# Side-chain swaps in a minibinder against the LexA repressor

LexA is the bacterial repressor that holds back the SOS response to DNA damage. The site addressed here was a stretch of strands and loops offering hydrophobic side chains, several acidic residues and exposed backbone. Every structure and every effect on binding described below was computed, not measured.

Target sequence: MERKGYIRKAFNQSRSIELVRRDALPGAVELPLLGEVAAGQPIEAVPDTETVLVPPDLLRKKGENYVLRVVGNSMIDEQIRDGDYIIVNSRPTAEDGEMVVALVGGESATVKKLYRERDGRVRLQPANETLSPIFVDPDDLTVQGIVVGVIRRY

Starting minibinder, 67 residues: RPSALPFSVRDPRFQPRPGVAVNRVTLTDPDGREFVLLLSISQLLEMIRELRRHGVTRYRYRIGAAQ

Structure prediction before any mutation:
Amino acid sequence: MERKGYIRKAFNQSRSIELVRRDALPGAVELPLLGEVAAGQPIEAVPDTETVLVPPDLLRKKGENYVLRVVGNSMIDEQIRDGDYIIVNSRPTAEDGEMVVALVGGESATVKKLYRERDGRVRLQPANETLSPIFVDPDDLTVQGIVVGVIRRY
Amino acid sequence: RPSALPFSVRDPRFQPRPGVAVNRVTLTDPDGREFVLLLSISQLLEMIRELRRHGVTRYRYRIGAAQ
Repeated sequence: MERKGYIRKAFNQSRSIELVRRDALPGAVELPLLGEVAAGQPIEAVPDTETVLVPPDLLRKKGENYVLRVVGNSMIDEQIRDGDYIIVNSRPTAEDGEMVVALVGGESATVKKLYRERDGRVRLQPANETLSPIFVDPDDLTVQGIVVGVIRRY
Repeated sequence: RPSALPFSVRDPRFQPRPGVAVNRVTLTDPDGREFVLLLSISQLLEMIRELRRHGVTRYRYRIGAAQ
């Protein structure tokens, strides 16, 4: 029995993507699952690698693309749930308004929209705009990449 | 005692390259030994493929900032 994938709108790129069959998409790109992400925790691998098939037009041409699996509900305010896969384009920087995977303090992961403030701090804004942002010193923040899509399997 | 990895951590494939962004990767081999590597995502993917090719399944890694 085949599993069906669900790709939903990426916050950095406003896209709506229909349900994708895993084994039937012409030109699909197989991306590695590099690990698991939970807010406030290091990004850690799982022992057995799996892959996710992704439409190539979702992917950025520059940089490496990879997948992280979300653990827990700490990202629900970004409309990302336990068990979701996020597609990440690896880059050391991001533009204002892009959703990033970033490390705070070297190992503490977060997924938020990134904005540069006039005073030089970085504002990490939840997708739910009613929630308070986090302000960090740019020297304490390392961008791992931008989120270009979310895939949910039922 | 020899490492449980199928490659040396000093293998040229897994060394930092000038001008290429790297991540700090802490690799734990099947015997629980830790190795710190500075890898691009492309190099990390190559390392994972090498582990898979040799049937190594009891390893872990963490990805952190290279600072």

The binder's first helix lay against target Pro32, Leu34, Glu64 and Tyr66. Its third strand paired with the backbone of target Ile43 and Ala45, and the following loop reached target Gly106 and Thr142. Each variant was built from and compared with the best design up to that point, called the reference.

## The loop at position 21 and the third strand

The swap A21Q replaced a binder loop alanine that had no lasting contact with LexA. When assessed, the binder was predicted to outperform the starting design, and it became the reference. Gln21 rested against target Pro92 and hydrogen-bonded to the backbone of target Val143. The longer, polar side chain probably bridged a gap that a methyl group could not.

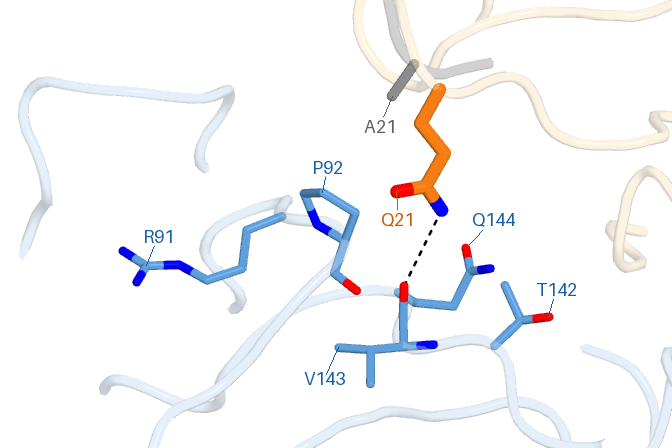
A21Q beside target Arg91, Pro92 and Val143, with the old side chain in gray, the new one in orange and the target's residues in blue. These views use one predicted model apiece and draw its polar contacts as dashes; a bond that most other predictions lack is treated as absent in the text.

R62A shortened a third-strand arginine that lay against target Pro42 and Glu44. The mutant was expected to bind LexA less avidly than the reference, so Arg62 stayed. Ala62 only grazed target Pro42 and Ile43. The likely cost was the loss of both a long contact surface and a positive charge in an acidic neighborhood.

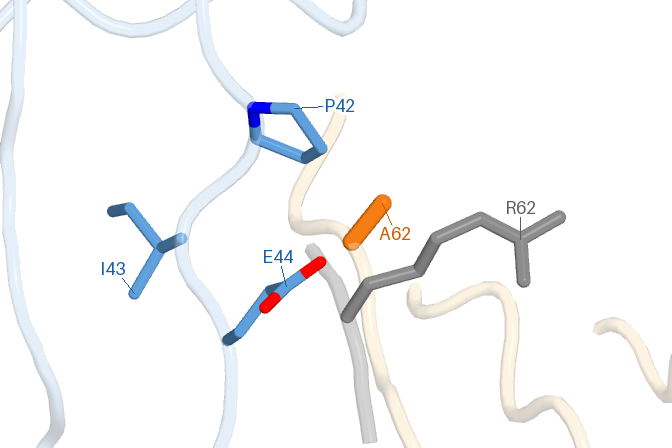
R62A with target Pro42, Ile43 and Glu44.

Q21G removed the binder side chain that met target Pro92 and the Val143 backbone. The binder ended up binding worse in the prediction, and Gln21 was kept. Like the original alanine, glycine held no steady contact with LexA, which supported the idea that this position needed reach.

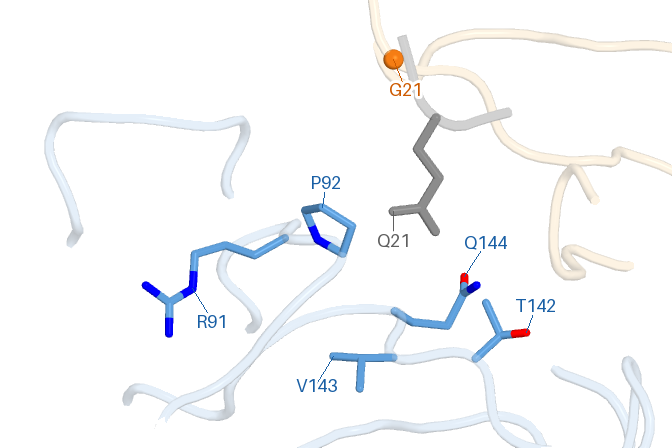
Q21G near target Pro92, Val143 and Gln144.

## The third strand and its flanks

Y59D and A65Y changed the binder loops at either end of the strand together. Tyr59 had leaned on target Pro47, while Ala65 had fitted against target Gly106 and Thr142 and shared a backbone hydrogen bond with Gly106. Predicted binding trailed far behind that of the reference, and neither swap was kept. The variant could not be placed reliably on LexA, so its contacts were unknown. Crowding by Tyr65 or repulsion between Asp59 and the acidic target surface might have been responsible, but the pair did not separate them.

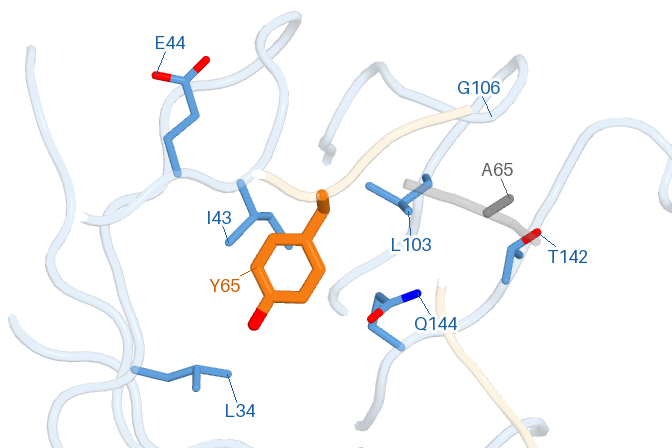
A65Y, with the variant laid onto the reference's pose, among target Leu103, Gly106, Thr142 and Gln144.

Y59F took only the hydroxyl from the binder tyrosine next to target Pro47. In the computed comparison, the binder performed like the reference, which stayed in place. Phe59 had no persistent target contact. Elsewhere, binder Arg52 gained a hydrogen bond to the backbone of target Asp48, and binder Leu45 lost touch with target Leu34. Either the hydroxyl mattered little or these changes offset one another.

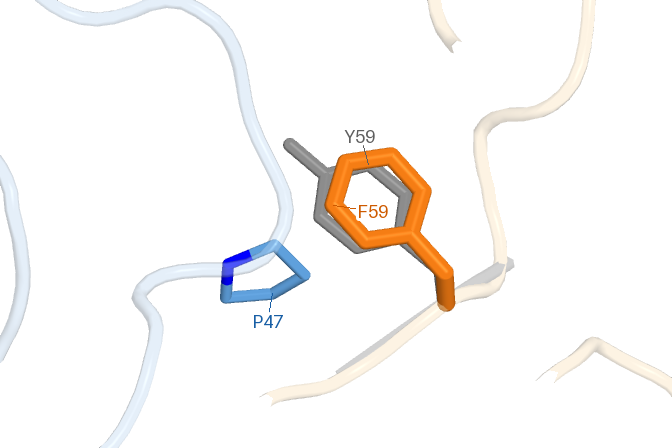
Y59F beside target Pro47.

R52Y and I63M were made together. In the binder's helix, Arg52 had only brushed target Asp48 and Thr49, while in its strand, Ile63 had both nestled against target Ile43 and paired with its backbone. The double mutant was predicted to bind less avidly than the reference and was set aside. Tyr52 made no steady contact, and Met63 kept the backbone bond but lost the side-chain fit. A beta-branched isoleucine may have suited the strand better than a flexible methionine, although either swap could have caused the decline.

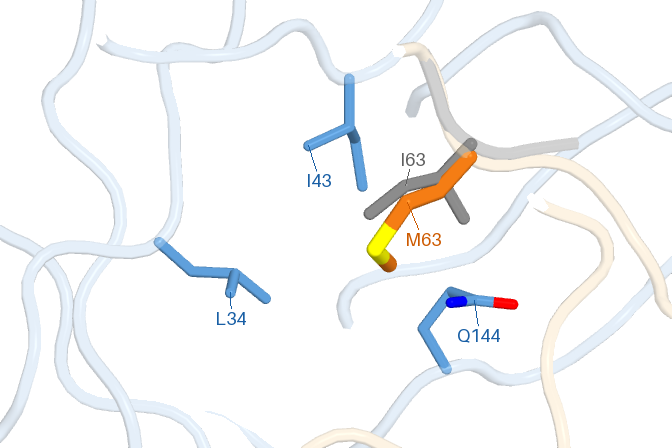
I63M with target Leu34, Ile43 and Gln144.

## The face of the first helix

I48R put a long, charged side chain where the binder's isoleucine had made only glancing contact with target Leu34. The binder ended up with better modelled binding, and this variant became the reference. Arg48 hydrogen-bonded to the backbones of target Leu33 and Asp48. Binder Gln21 also gained contact with target Arg91, and binder Arg52 with target Thr49, while binder Ile41 left target Ser90. The gain plausibly came from reaching backbone groups to which an isoleucine side chain could not bond.

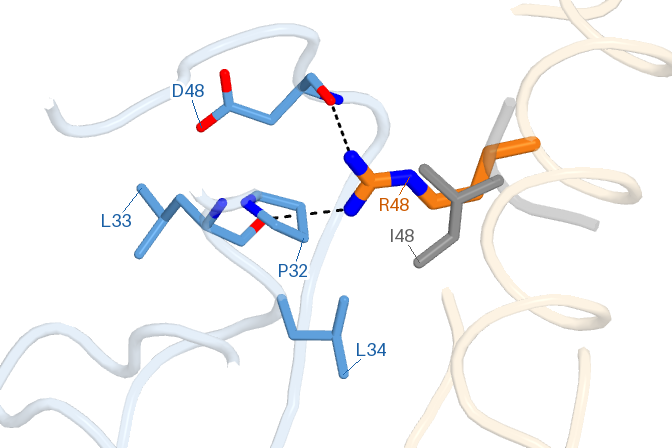
I48R among target Pro32, Leu33, Leu34 and Asp48.

S42A trimmed a binder serine that now hydrogen-bonded to target Glu64 through both side chain and backbone. Predicted binding resembled that of the reference, and the swap was not adopted at this step. Ala42 simply sat against the glutamate. Those hydrogen bonds apparently added little, perhaps because water could satisfy the same groups.

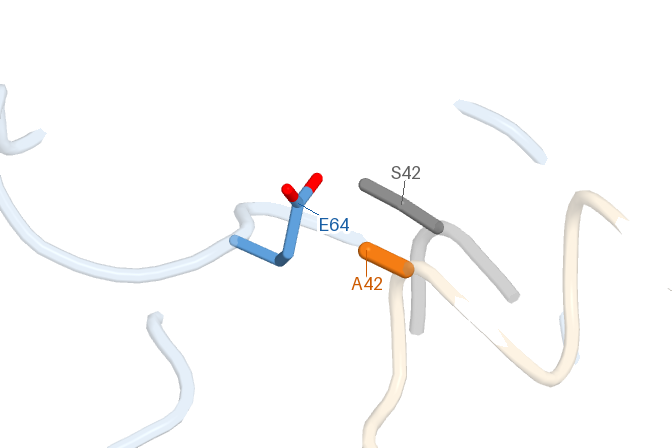
S42A next to target Glu64.

L45I moved the branch point of a binder side chain that covered target Pro32 and Leu34. On assessment, the binder was computed to outperform the reference, and Ile45 was carried forward with Gln21 and Arg48. It touched the same target residues as the leucine had, but target Leu34 now met binder Arg48 and no longer met binder Leu44. A better fit of the helix over this hydrophobic patch was a possible explanation, though the contacts did not settle it.

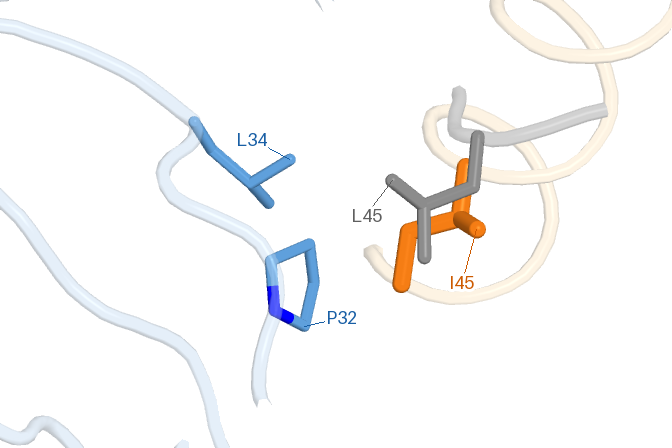
L45I over target Pro32 and Leu34.

## The edge around target Gly106 and Gln144

N23M and R24F altered neighbors in the binder's first strand. Asn23 had hydrogen-bonded to target Gln144, and Arg24 had no regular partner on LexA. The mutant was expected to bind far less avidly than the reference and was dropped. Met23 scarcely reached target Gln144, and Phe24 found no steady contact. Binder Gln21 also lost its bond to target Val143, and binder Ile45 and Arg48 came away from target Leu34. Replacing both polar residues seemed to disturb the wider interface, though this variant could not apportion the effect.

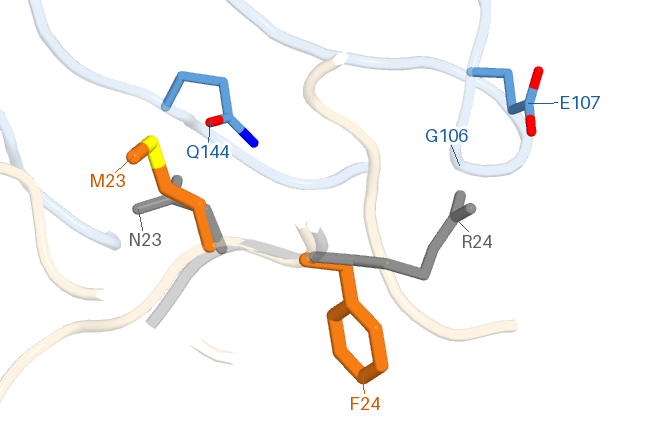
N23M and R24F near target Gly106, Glu107 and Gln144.

A65L enlarged the binder alanine that was tucked against target Gly106 and Thr142 and bonded to the Gly106 backbone. The binder ended up far worse in predicted binding, so Ala65 stayed. Leu65 still touched target Gly106, but the backbone bond and the Thr142 contact disappeared. The whole binder shifted, giving up its hydrogen bonds to target Val143 and Gln144. There was probably room here for only a small side chain, a reading that also fitted the variant containing A65Y.

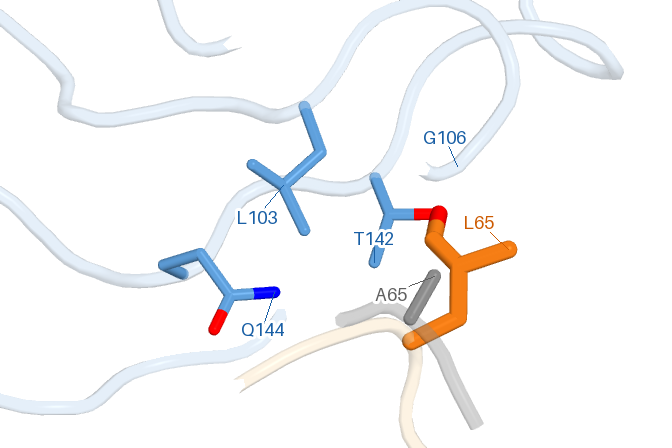
A65L among target Leu103, Gly106, Thr142 and Gln144.

Q21E exchanged an amide for a carboxylate of similar size. In this reference, binder Gln21 lay along target Arg91 and Pro92 and hydrogen-bonded to target Ser90 and the backbones of Arg91 and Val143. Computed binding fell short of the reference's, and the glutamine remained. Glu21 retained only the contact with Pro92. Charged glutamate cannot donate a hydrogen bond from its side chain, so this result, together with alanine and glycine, suggested a need for a donor as well as length.

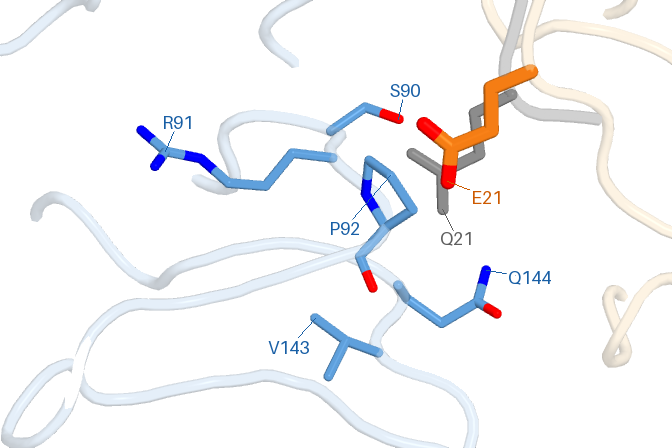
Q21E with target Ser90, Arg91, Pro92 and Val143.

## The binder's strands

I63W placed a large aromatic ring at the binder position that adjoined target Ile43 and paired with its backbone. The binder was predicted to underperform the reference, and the swap was discarded. Trp63 kept the backbone bond and touched target Leu34, Ile43, Tyr66 and Leu68, while binder Gln21 lost its hold on target Ser90 and Arg91. Broader contact therefore did not guarantee a benefit. As the methionine variant had hinted, the compact, branched shape of isoleucine may have mattered more.

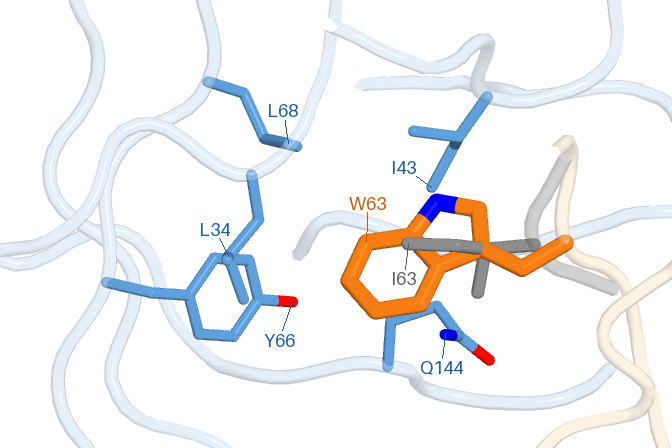
I63W among target Leu34, Ile43, Tyr66 and Leu68.

R24Q removed the charge from a binder arginine with no steady target contact. The mutant was expected to bind less avidly than the reference, so Arg24 was retained. Gln24 made no steady contact either, and the contacts did not explain the result. Longer-range attraction to nearby target Glu107 was one possible role for the arginine, and R24F would have removed that too.

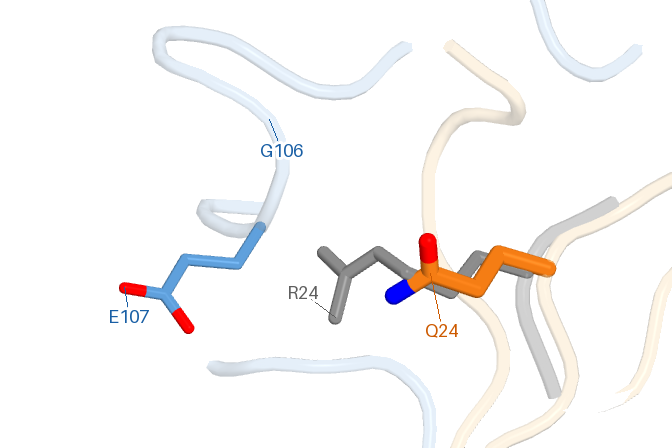
R24Q near target Gly106 and Glu107.

## The helix between target Glu64 and Thr49

S42H introduced a ring at the binder serine that hydrogen-bonded to target Glu64. The binder ended up binding about as well as before in the model, and the reference was unchanged. His42 both bonded to and rested on the glutamate. Binder Ile41 gained contact with target Ser90, while binder Gln21 lost its contacts with Ser90 and Arg91. With serine, alanine and histidine performing alike, position 42 appeared tolerant.

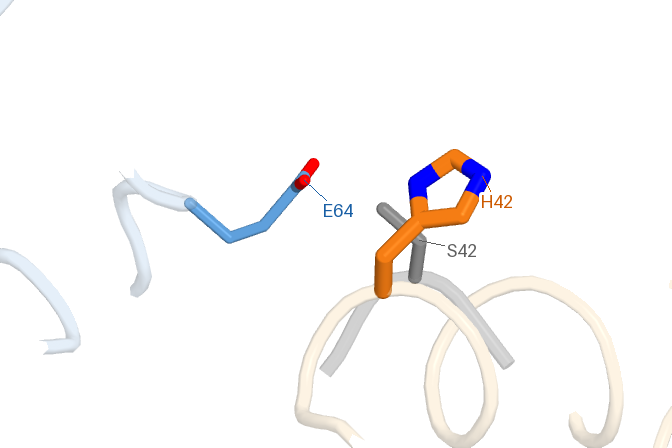
S42H next to target Glu64.

I41F enlarged a binder isoleucine that sat among target Leu34, Glu64 and Tyr66 and bonded through its backbone to Glu64. Predicted binding lagged far behind that of the reference, and Ile41 stayed. Phe41 touched target Leu34, Tyr66 and Ser90 but no longer engaged Glu64, and binder Gln21 again parted from target Ser90 and Arg91. Since that change at Gln21 had accompanied S42H without a net penalty, the likelier cause was a rigid ring that kept this end of the helix from seating.

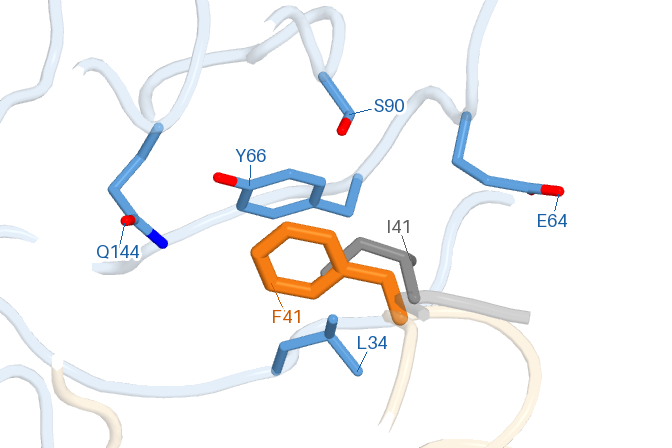
I41F among target Leu34, Glu64, Tyr66 and Ser90.

S42A and R48W were combined on the binder's helix. Ser42 had hydrogen-bonded to target Glu64, while Arg48 had bonded to the backbones of target Leu33, Pro47 and Asp48 and lain against Leu34 and Asp48. Modelled binding surpassed that of the reference, and both swaps were carried forward.

Trp48 kept a hydrogen bond to the target's Leu33 backbone and spread across Pro32, Leu34, Thr49, Glu50 and Thr51. Ala42 rested on target Glu64. Binder Ile41, Leu44 and Ile45 picked up contacts with target Ser90, Leu34 and Glu64, respectively, while binder Gln21 let go of target Ser90 and Arg91. Because S42A alone had been neutral in an earlier reference, the tryptophan probably supplied the gain, its indole offering a broad surface along with a hydrogen-bond donor.

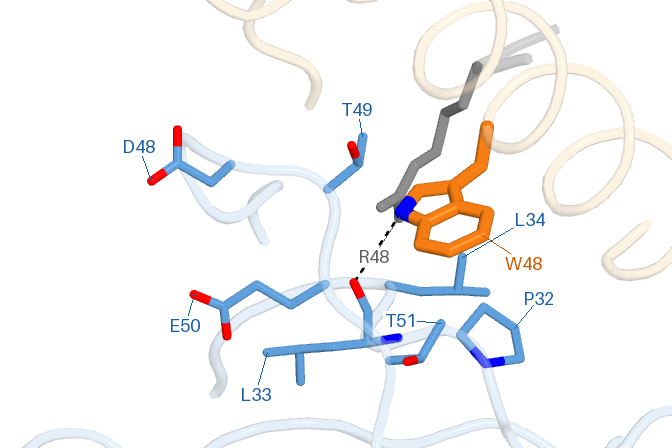
R48W with target Pro32, Leu33, Leu34, Thr49, Glu50 and Thr51.

## The interface as a whole

That last variant was the best overall, carrying A21Q, S42A, L45I and I48W relative to the start. Its predicted binding was far better than the starting design's, and its interface was modelled with confidence.

Final sequence: RPSALPFSVRDPRFQPRPGVQVNRVTLTDPDGREFVLLLSIAQLIEMWRELRRHGVTRYRYRIGAAQ

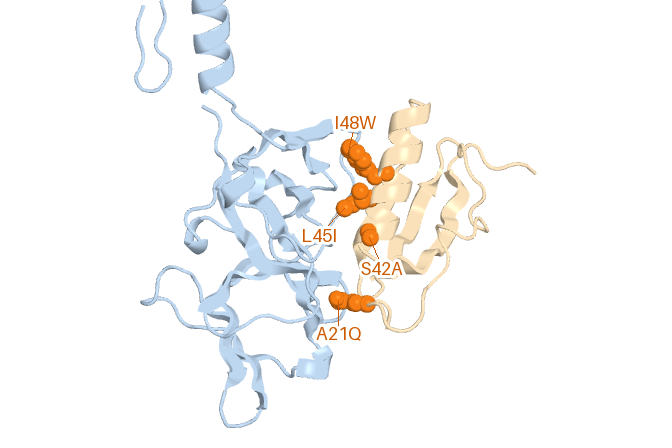
The whole final complex, with LexA in pale blue, the binder in pale orange and the side chains that differ from the start as orange spheres.

On the binder's helix, the predictions favored isoleucine at 41 and 45, facing the target surface formed by Pro32, Leu34, Glu64 and Tyr66. At 48 they favored a large side chain able to donate a hydrogen bond to the target's Leu33 backbone, with tryptophan apparently ahead of arginine. Position 42 accepted each residue tried, and 59 accepted phenylalanine in place of tyrosine.

Along the binder's third strand and following loop, the favored design kept the backbone pairing of Tyr61, Ile63 and Ala65 with target Ala45, Ile43 and Gly106. Its polar edge used the amides of Gln21 and Asn23 to bond to target Val143 and Gln144, although Asn23 was never changed alone. Arginine was preferred at binder positions 24 and 62, and both formed salt bridges with target Glu107 in the final model.

The predictions disfavored short or acidic side chains at binder position 21, loss of the arginine at 24 or 62, and the hydrophobic pair tried at 23 and 24. They also disfavored extra bulk at 63 and, most strongly, at 41 and 65.